# Reading a DUF2513 surface through a three-helix minibinder

The target is a bacterial DUF2513 domain-containing protein, and the binder is a small protein of three helices.

Target: MKRNMELVRELLLLIESNNDRRELDIPDDWDREFVAYHLKILDQAGFIKNNTKWADNKPMWMFASITWEGHEFLDSIRNDDVWSKTKAGIKQKGLEIGNVPIEVLKEYAKLQMKNLFGLE

Starting binder: SLQERFEAFLIAAASRDPAEIERARRRAVAFLRRLRRRRGVSRRARRLYSSLERAIERYYRSSLESQ

Predicted complex (target, then binder):
């Protein structure tokens, strides 16, 4: 499975807004195994604590909480204008955003925020 | 410009070529250090330059360990 950075951003927003006492409210039209894959790699990156439970080889119960590092990453990309400019800049360089290392993507997004809002 | 230097590092990192990553890292870090030494640089700007440098160095060290 390939990383989908739009899904990564949407999952972090969903997890941040969720009470960690409750199962994640994953939209019905999303592929649950694809979501579970992204929860796994977000956990590996240290952005969430993933507690998804499996039954019959399917992700049955999806729980996650966001970490400090996950908050900081999300903060760099949550603004729609910043995110759009980040994606456009990467595409303009002939790069696929899913292949950009996450720490580098975070700092590139912060640079776009500076360029858009003069935050230095 | 900082934008261009960081984008060069992005391209190098995406290529996963250790020699290109090393070269791009050196150039970006040197540029960031030069920016921090300039007079009149705001505290916020210094923090940004330091954050960018740390991210580049962390990525680079991680790339060496995966070889």

The structures and the binding verdicts below are all computed, none measured: each verdict is a prediction that rests on how good a modeled interface looks.

## The start of helix 3 and the face of helix 1

With respect to the target, is the R44Q mutant predicted to bind more tightly than the baseline, which here is the starting binder? R44 sits near the start of helix 3. The model doesn't settle on a reliable placement for this binder, so no target contact can be credited to the arginine. The answer is no: predicted binding is essentially unchanged, and the baseline keeps R44. Q44 has no dependable placement either. Glutamine stays polar but gives up the positive charge, and that charge doesn't seem to matter much in this context.

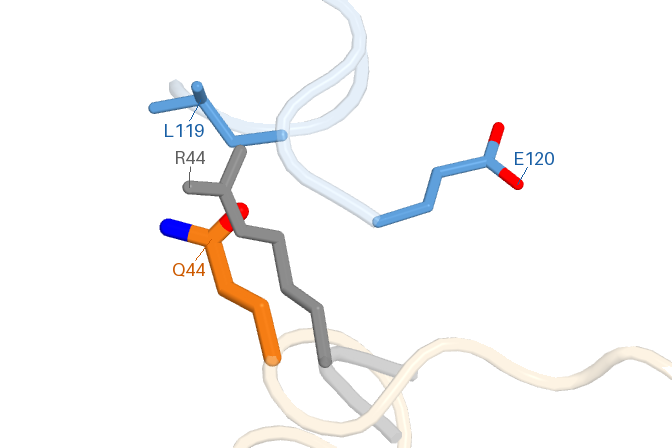
Close-up of R44Q, with the old side chain in gray, the new one in orange and target residues L119 and E120 in blue. Each close-up shows one of several predicted models, with close polar atoms joined by dashes; the text counts only contacts that most of the models share.

Can Q3H + F6L + E7R + A14L be regarded as beneficial for predicted engagement of the target? All four positions lie on helix 1, and what the original residues touch is unknown, because the baseline still lacks a trustworthy pose. No, the set is predicted to be detrimental, and it is dropped. The mutant has no reliable pose to examine. E7R turns a negative side chain into a positive one, which may contribute, but nothing here separates it from its three companions.

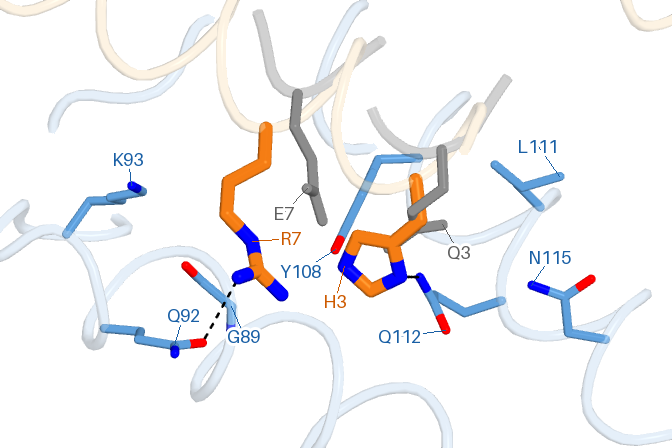
Close-up of E7R and Q3H, with target residues G89, Q92, K93, Y108, L111, Q112 and N115.

If the binder carried F9M, would its predicted binding get stronger? F9 is also on helix 1, and its contacts in the baseline can't be read with any confidence. No, binding is expected to weaken instead, so F9 stays. M9 can't be placed reliably. Methionine is still hydrophobic but has no aromatic ring, and losing that ring is a possible reason for the drop.

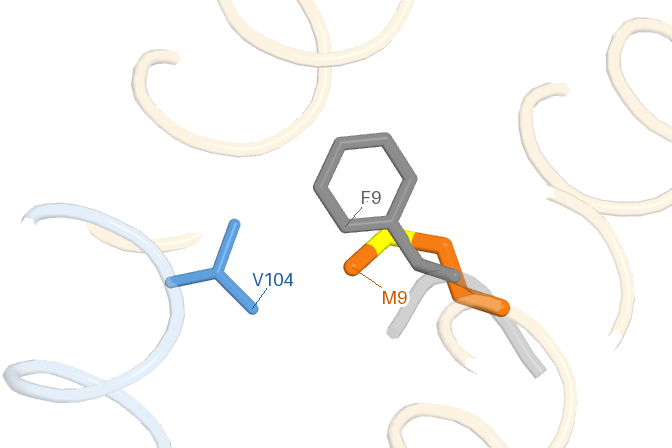
Close-up of F9M, with target residue V104.

How does R43P look for predicted binding? R43 opens helix 3, and the baseline model gives no firm contact for it. Unremarkable: binding is predicted to be about the same, and the replacement is not kept. P43 has no dependable contact to report. Proline is often tolerated at the start of a helix, which may be why the change costs so little.

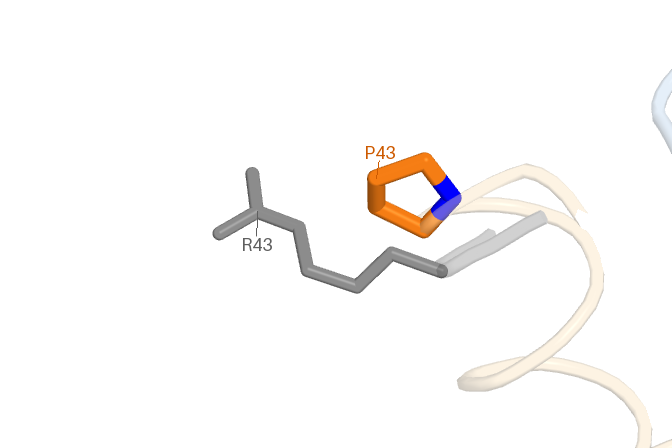
Close-up of R43P, where no target residue is close enough to be drawn.

What's the likely effect of Q3N + F6W + S42A + R58M? The first two are on helix 1, S42 is in the loop before helix 3, and R58 is far along helix 3. None has a contact in the baseline that can be trusted. The prediction is a loss in binding, and the baseline stands. With no reliable pose before or after, the contacts can't explain the loss or say which replacement is behind it.

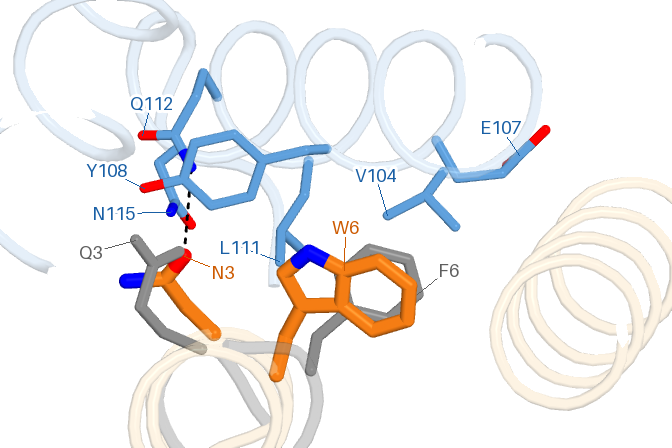
Close-up of F6W and Q3N, with target residues V104, E107, Y108, L111, Q112 and N115.

Does E7N + L10E + S42D + R44K give the target a stronger predicted partner than the baseline? E7 and L10 are on helix 1, S42 is in the loop and R44 is on helix 3, all still without assignable contacts. No, a weaker one is predicted, and the set is discarded. The new pose is no more reliable than the old. L10E puts a charge where a hydrophobic side chain was, a plausible burden, though the four changes can't be told apart.

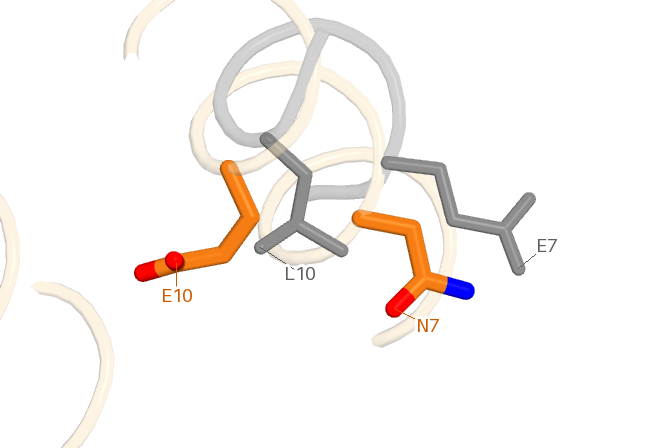
Close-up of L10E and E7N, with the old binder laid onto the new pose; no target residue is close enough to be drawn.

## Position 10 and its neighbors on helix 1

With respect to the target, is the L10M mutant predicted to bind more tightly than the baseline? L10 lies in the middle of helix 1, and its contacts in the baseline are unknown. Yes, far more tightly, so M10 joins the baseline. The model now has a dependable pose, in which M10 nestles against the target's I90, L95, V100, V104 and Y108. Methionine's long, flexible, hydrophobic side chain probably suits this mostly greasy pocket. Why leucine does less well can't be read from contacts, since its pose was never reliable.

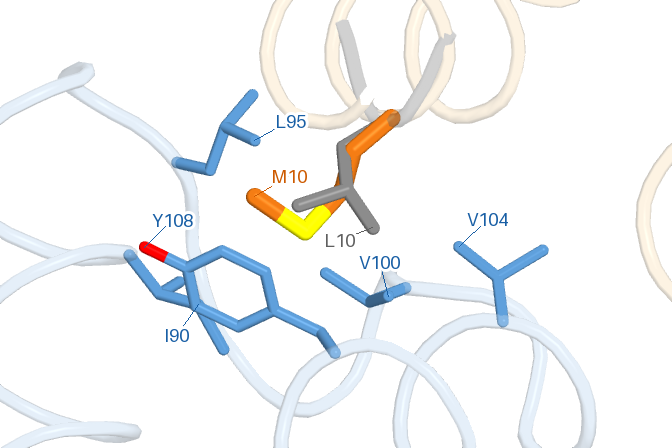
Close-up of L10M, with target residues I90, L95, V100, V104 and Y108.

Can F6Q + M10I + S42K + Y59I be regarded as beneficial for predicted engagement? In the baseline, F6 rests against the target's V104, E107, Y108 and L111, and M10 fills the pocket just described. Y59, on helix 3, touches P101 and E103, while S42 has no lasting contact. No, the set is predicted to be strongly detrimental, and the baseline is unchanged. The reliable pose disappears. F6Q swaps an aromatic ring for a polar side chain beside hydrophobic residues, a likely contributor, but the blame can't be divided.

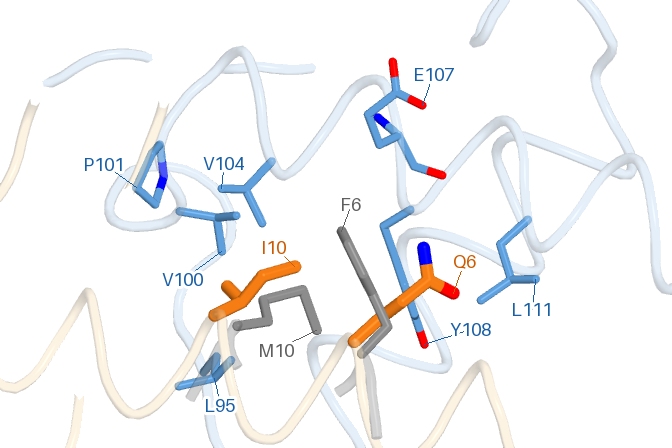
Close-up of M10I and F6Q, with the variant laid onto the earlier design's pose and target residues L95, V100, P101, V104, E107, Y108 and L111.

If the binder carried A14K, would its predicted binding get stronger? A14 is one turn along helix 1 from M10, and its small side chain sits against the target's L95. No, it is expected to weaken severely, and A14 stays. K14 has no trustworthy placement. Here the replacement stands alone, so the loss belongs to it: a long, charged side chain is probably a poor neighbor for a leucine.

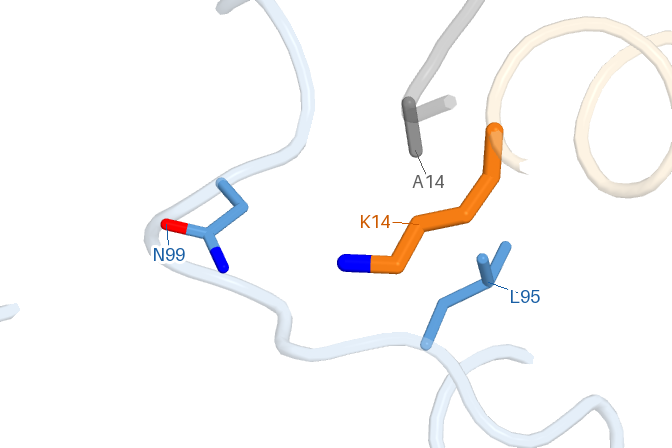
Close-up of A14K, with target residues L95 and N99.

How does F6W + M10F + A14E + A55N look for predicted binding? F6, M10 and A14 have the contacts already described, and A55, on helix 3, lies against the target's E107. Poor; binding is predicted to deteriorate sharply, and none of the four is kept. The dependable pose is lost again. A14E brings a charge up to L95, as A14K did, and may well hurt for the same reason. The other three can't be judged separately.

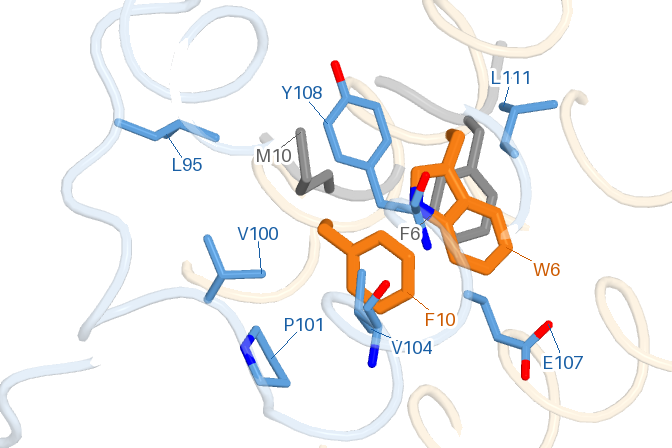
Close-up of F6W and M10F, with the variant laid onto the earlier design's pose and target residues L95, V100, P101, V104, E107, Y108 and L111.

## Position 52 on helix 3

What's the likely effect of L52V? L52 is midway along helix 3, where it leans on the target's E107. The prediction is a large gain in binding, and V52 enters the baseline. Yet V52 has only a glancing contact with E107, and the neighboring S51 loses its hydrogen bonds to E107 and K110. The listed contacts therefore don't explain the gain. Valine is smaller than leucine, which may ease the fit, but that is only a guess.

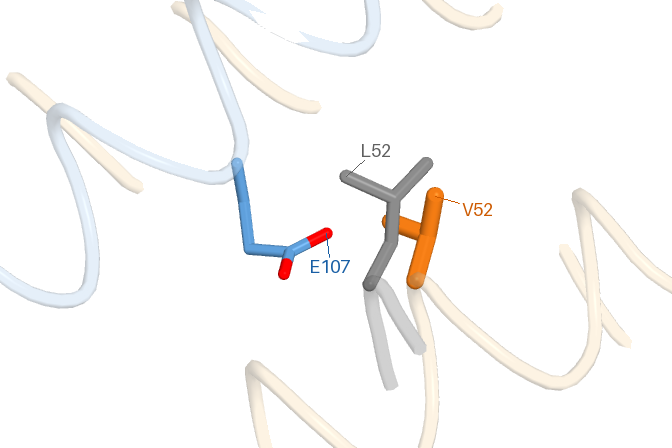
Close-up of L52V, with target residue E107.

## Helix 1 beside K93, P101 and V104

Does E7D give the target a stronger predicted partner than the baseline? E7 is on helix 1, where it forms a salt bridge with the target's K93, hydrogen-bonds to Y108 and lies against both. No, a much weaker one is predicted, and E7 stays. D7 has no reliable pose. Aspartate keeps the negative charge on a shorter side chain, so it may not reach as well.

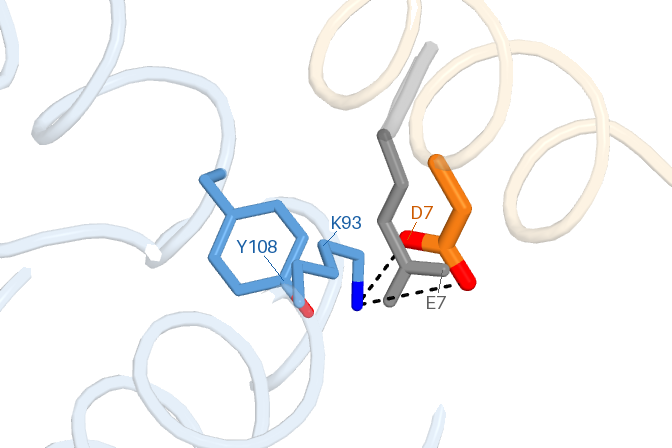
Close-up of E7D, with target residues K93 and Y108.

With respect to the target, is the A13G mutant predicted to bind more tightly than the baseline? A13's methyl group sits against the target's P101. No; binding is predicted to be far weaker, and the alanine remains. G13 makes no lasting contact, as might be expected of a residue with no side chain to offer P101. Elsewhere, Q3 loses hydrogen bonds to Y108 and Q112, and M10 loses its contact with I90. S51 regains its bonds to E107 and K110, but they don't rescue the prediction.

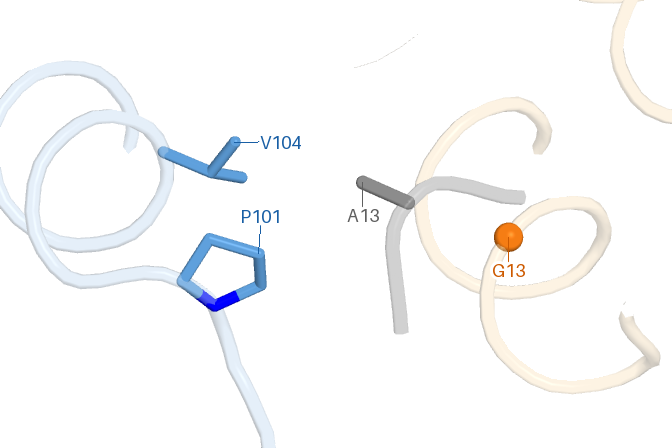
Close-up of A13G, with target residues P101 and V104.

Can E7A be regarded as beneficial for predicted engagement of the target? The glutamate still has its salt bridge to K93 and its hydrogen bond to Y108. No, the replacement is predicted to be strongly detrimental, and it is not carried forward. A7 has no dependable placement. Alanine can make neither interaction, which probably accounts for much of the loss.

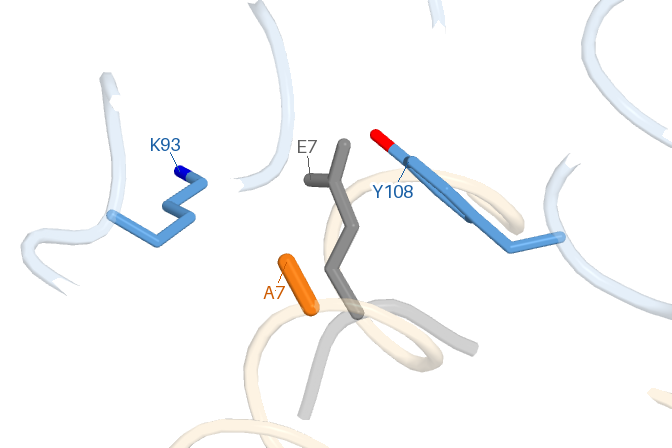
Close-up of E7A, with target residues K93 and Y108.

If the binder carried F9L, would its predicted binding get stronger? F9 only grazes the target's V104 in the baseline. No, it is expected to weaken greatly, and F9 is retained. L9 can't be placed with confidence. So slight a contact doesn't explain so large a loss. Leucine is hydrophobic but smaller and not aromatic, so the ring may matter in ways the contacts don't show, perhaps within the binder itself.

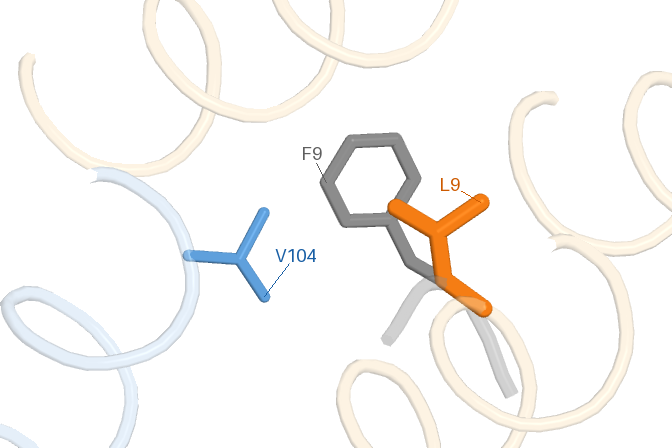
Close-up of F9L, with target residue V104.

## The far end of helix 3

How does Y59L look for predicted binding? Y59, near the end of helix 3, now rests against the target's P101 and V104. Poor; binding is predicted to drop steeply, and the tyrosine stays. L59 keeps V104 and meets E103 but loses P101. Farther away, Q3 loses its hydrogen bond to Y108, and R16 loses one to the backbone of N99. Leucine has no aromatic ring to set against the proline, a likely part of the problem.

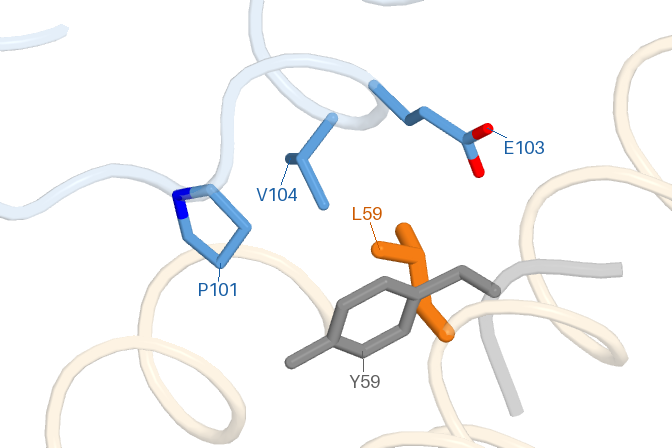
Close-up of Y59L, with target residues P101, E103 and V104.

## Helix 1 and the start of helix 2

What's the likely effect of F6M + A8D + A14V + P18I? F6 touches the target's V104, E107, Y108 and L111, and A14 touches L95. A8, on helix 1, and P18, at the start of helix 2, have no lasting target contact. The prediction is a gain in binding, and all four replacements enter the baseline.

M6 keeps E107 and Y108 only, while V14 holds L95 and adds N99. D8 and I18 still make no steady contact. Elsewhere Q3 trades its hydrogen bond to Y108 for side-chain packing, R44 reaches L119 and L48 reaches K110, while M10 gives up I90 and L95. Valine's larger hydrophobic surface may help at position 14, but the credit can't be divided among the four.

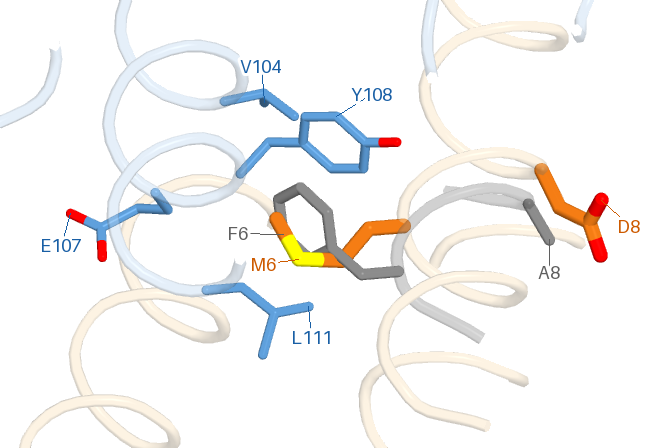
Close-up of F6M and A8D, with target residues V104, E107, Y108 and L111.

## The best design as a whole

This last mutant is the overall best, predicted to bind far better than the starting binder. It carries F6M, A8D, L10M, A14V, P18I and L52V.

Best design: SLQERMEDFMIAAVSRDIAEIERARRRAVAFLRRLRRRRGVSRRARRLYSSVERAIERYYRSSLESQ

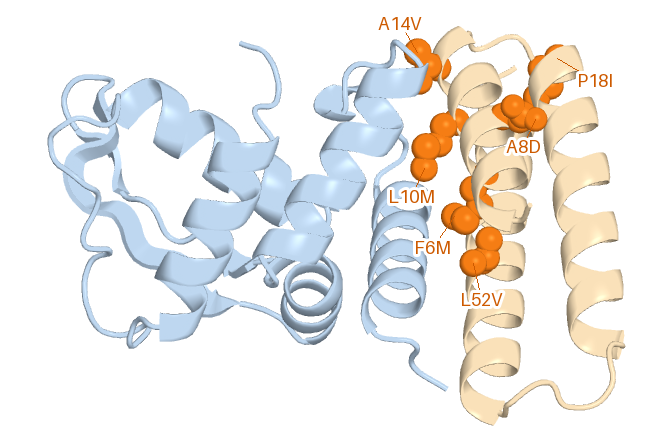
The whole complex, with the target in pale blue, the binder in pale orange and the side chains that differ from the start as orange spheres.

## What this target wants from a binder

The predictions favor a helix 1 that lays a hydrophobic stripe along the target's L95, V100, P101, V104 and Y108. Position 10 is at its center and favors methionine. Glutamate, isoleucine and phenylalanine there all belonged to sets that fell, so their own effects remain unproven. Position 14 favors a small or medium hydrophobic residue next to L95. Lysine alone is predicted to be very costly, and glutamate was part of a losing set. Position 13 needs at least alanine's methyl group against P101.

Position 7 calls for glutamate, whose charge and length both appear to count against K93 and Y108: aspartate and alanine each fail alone. Position 9 favors phenylalanine over methionine or leucine, though its contact with the target is too slight to say why. At position 6, methionine sits in the best design, but it arrived with three other changes, so its advantage over phenylalanine is unsettled.

On helix 3, tyrosine at 59 is favored over leucine, probably for its ring against P101. Valine at 52 is favored over leucine for reasons the contacts don't reveal. S51's hydrogen bonds to E107 and K110 are present in the best design, but they also came and went without tracking the predictions, so they are a weak guide. Positions 43 and 44 look forgiving, at least in the starting binder, even though R44 ends up against L119 and E120.

What to avoid, on these predictions, is charge beside L95, a shortened or missing acid opposite K93, and the loss of an aromatic ring at positions 9 or 59.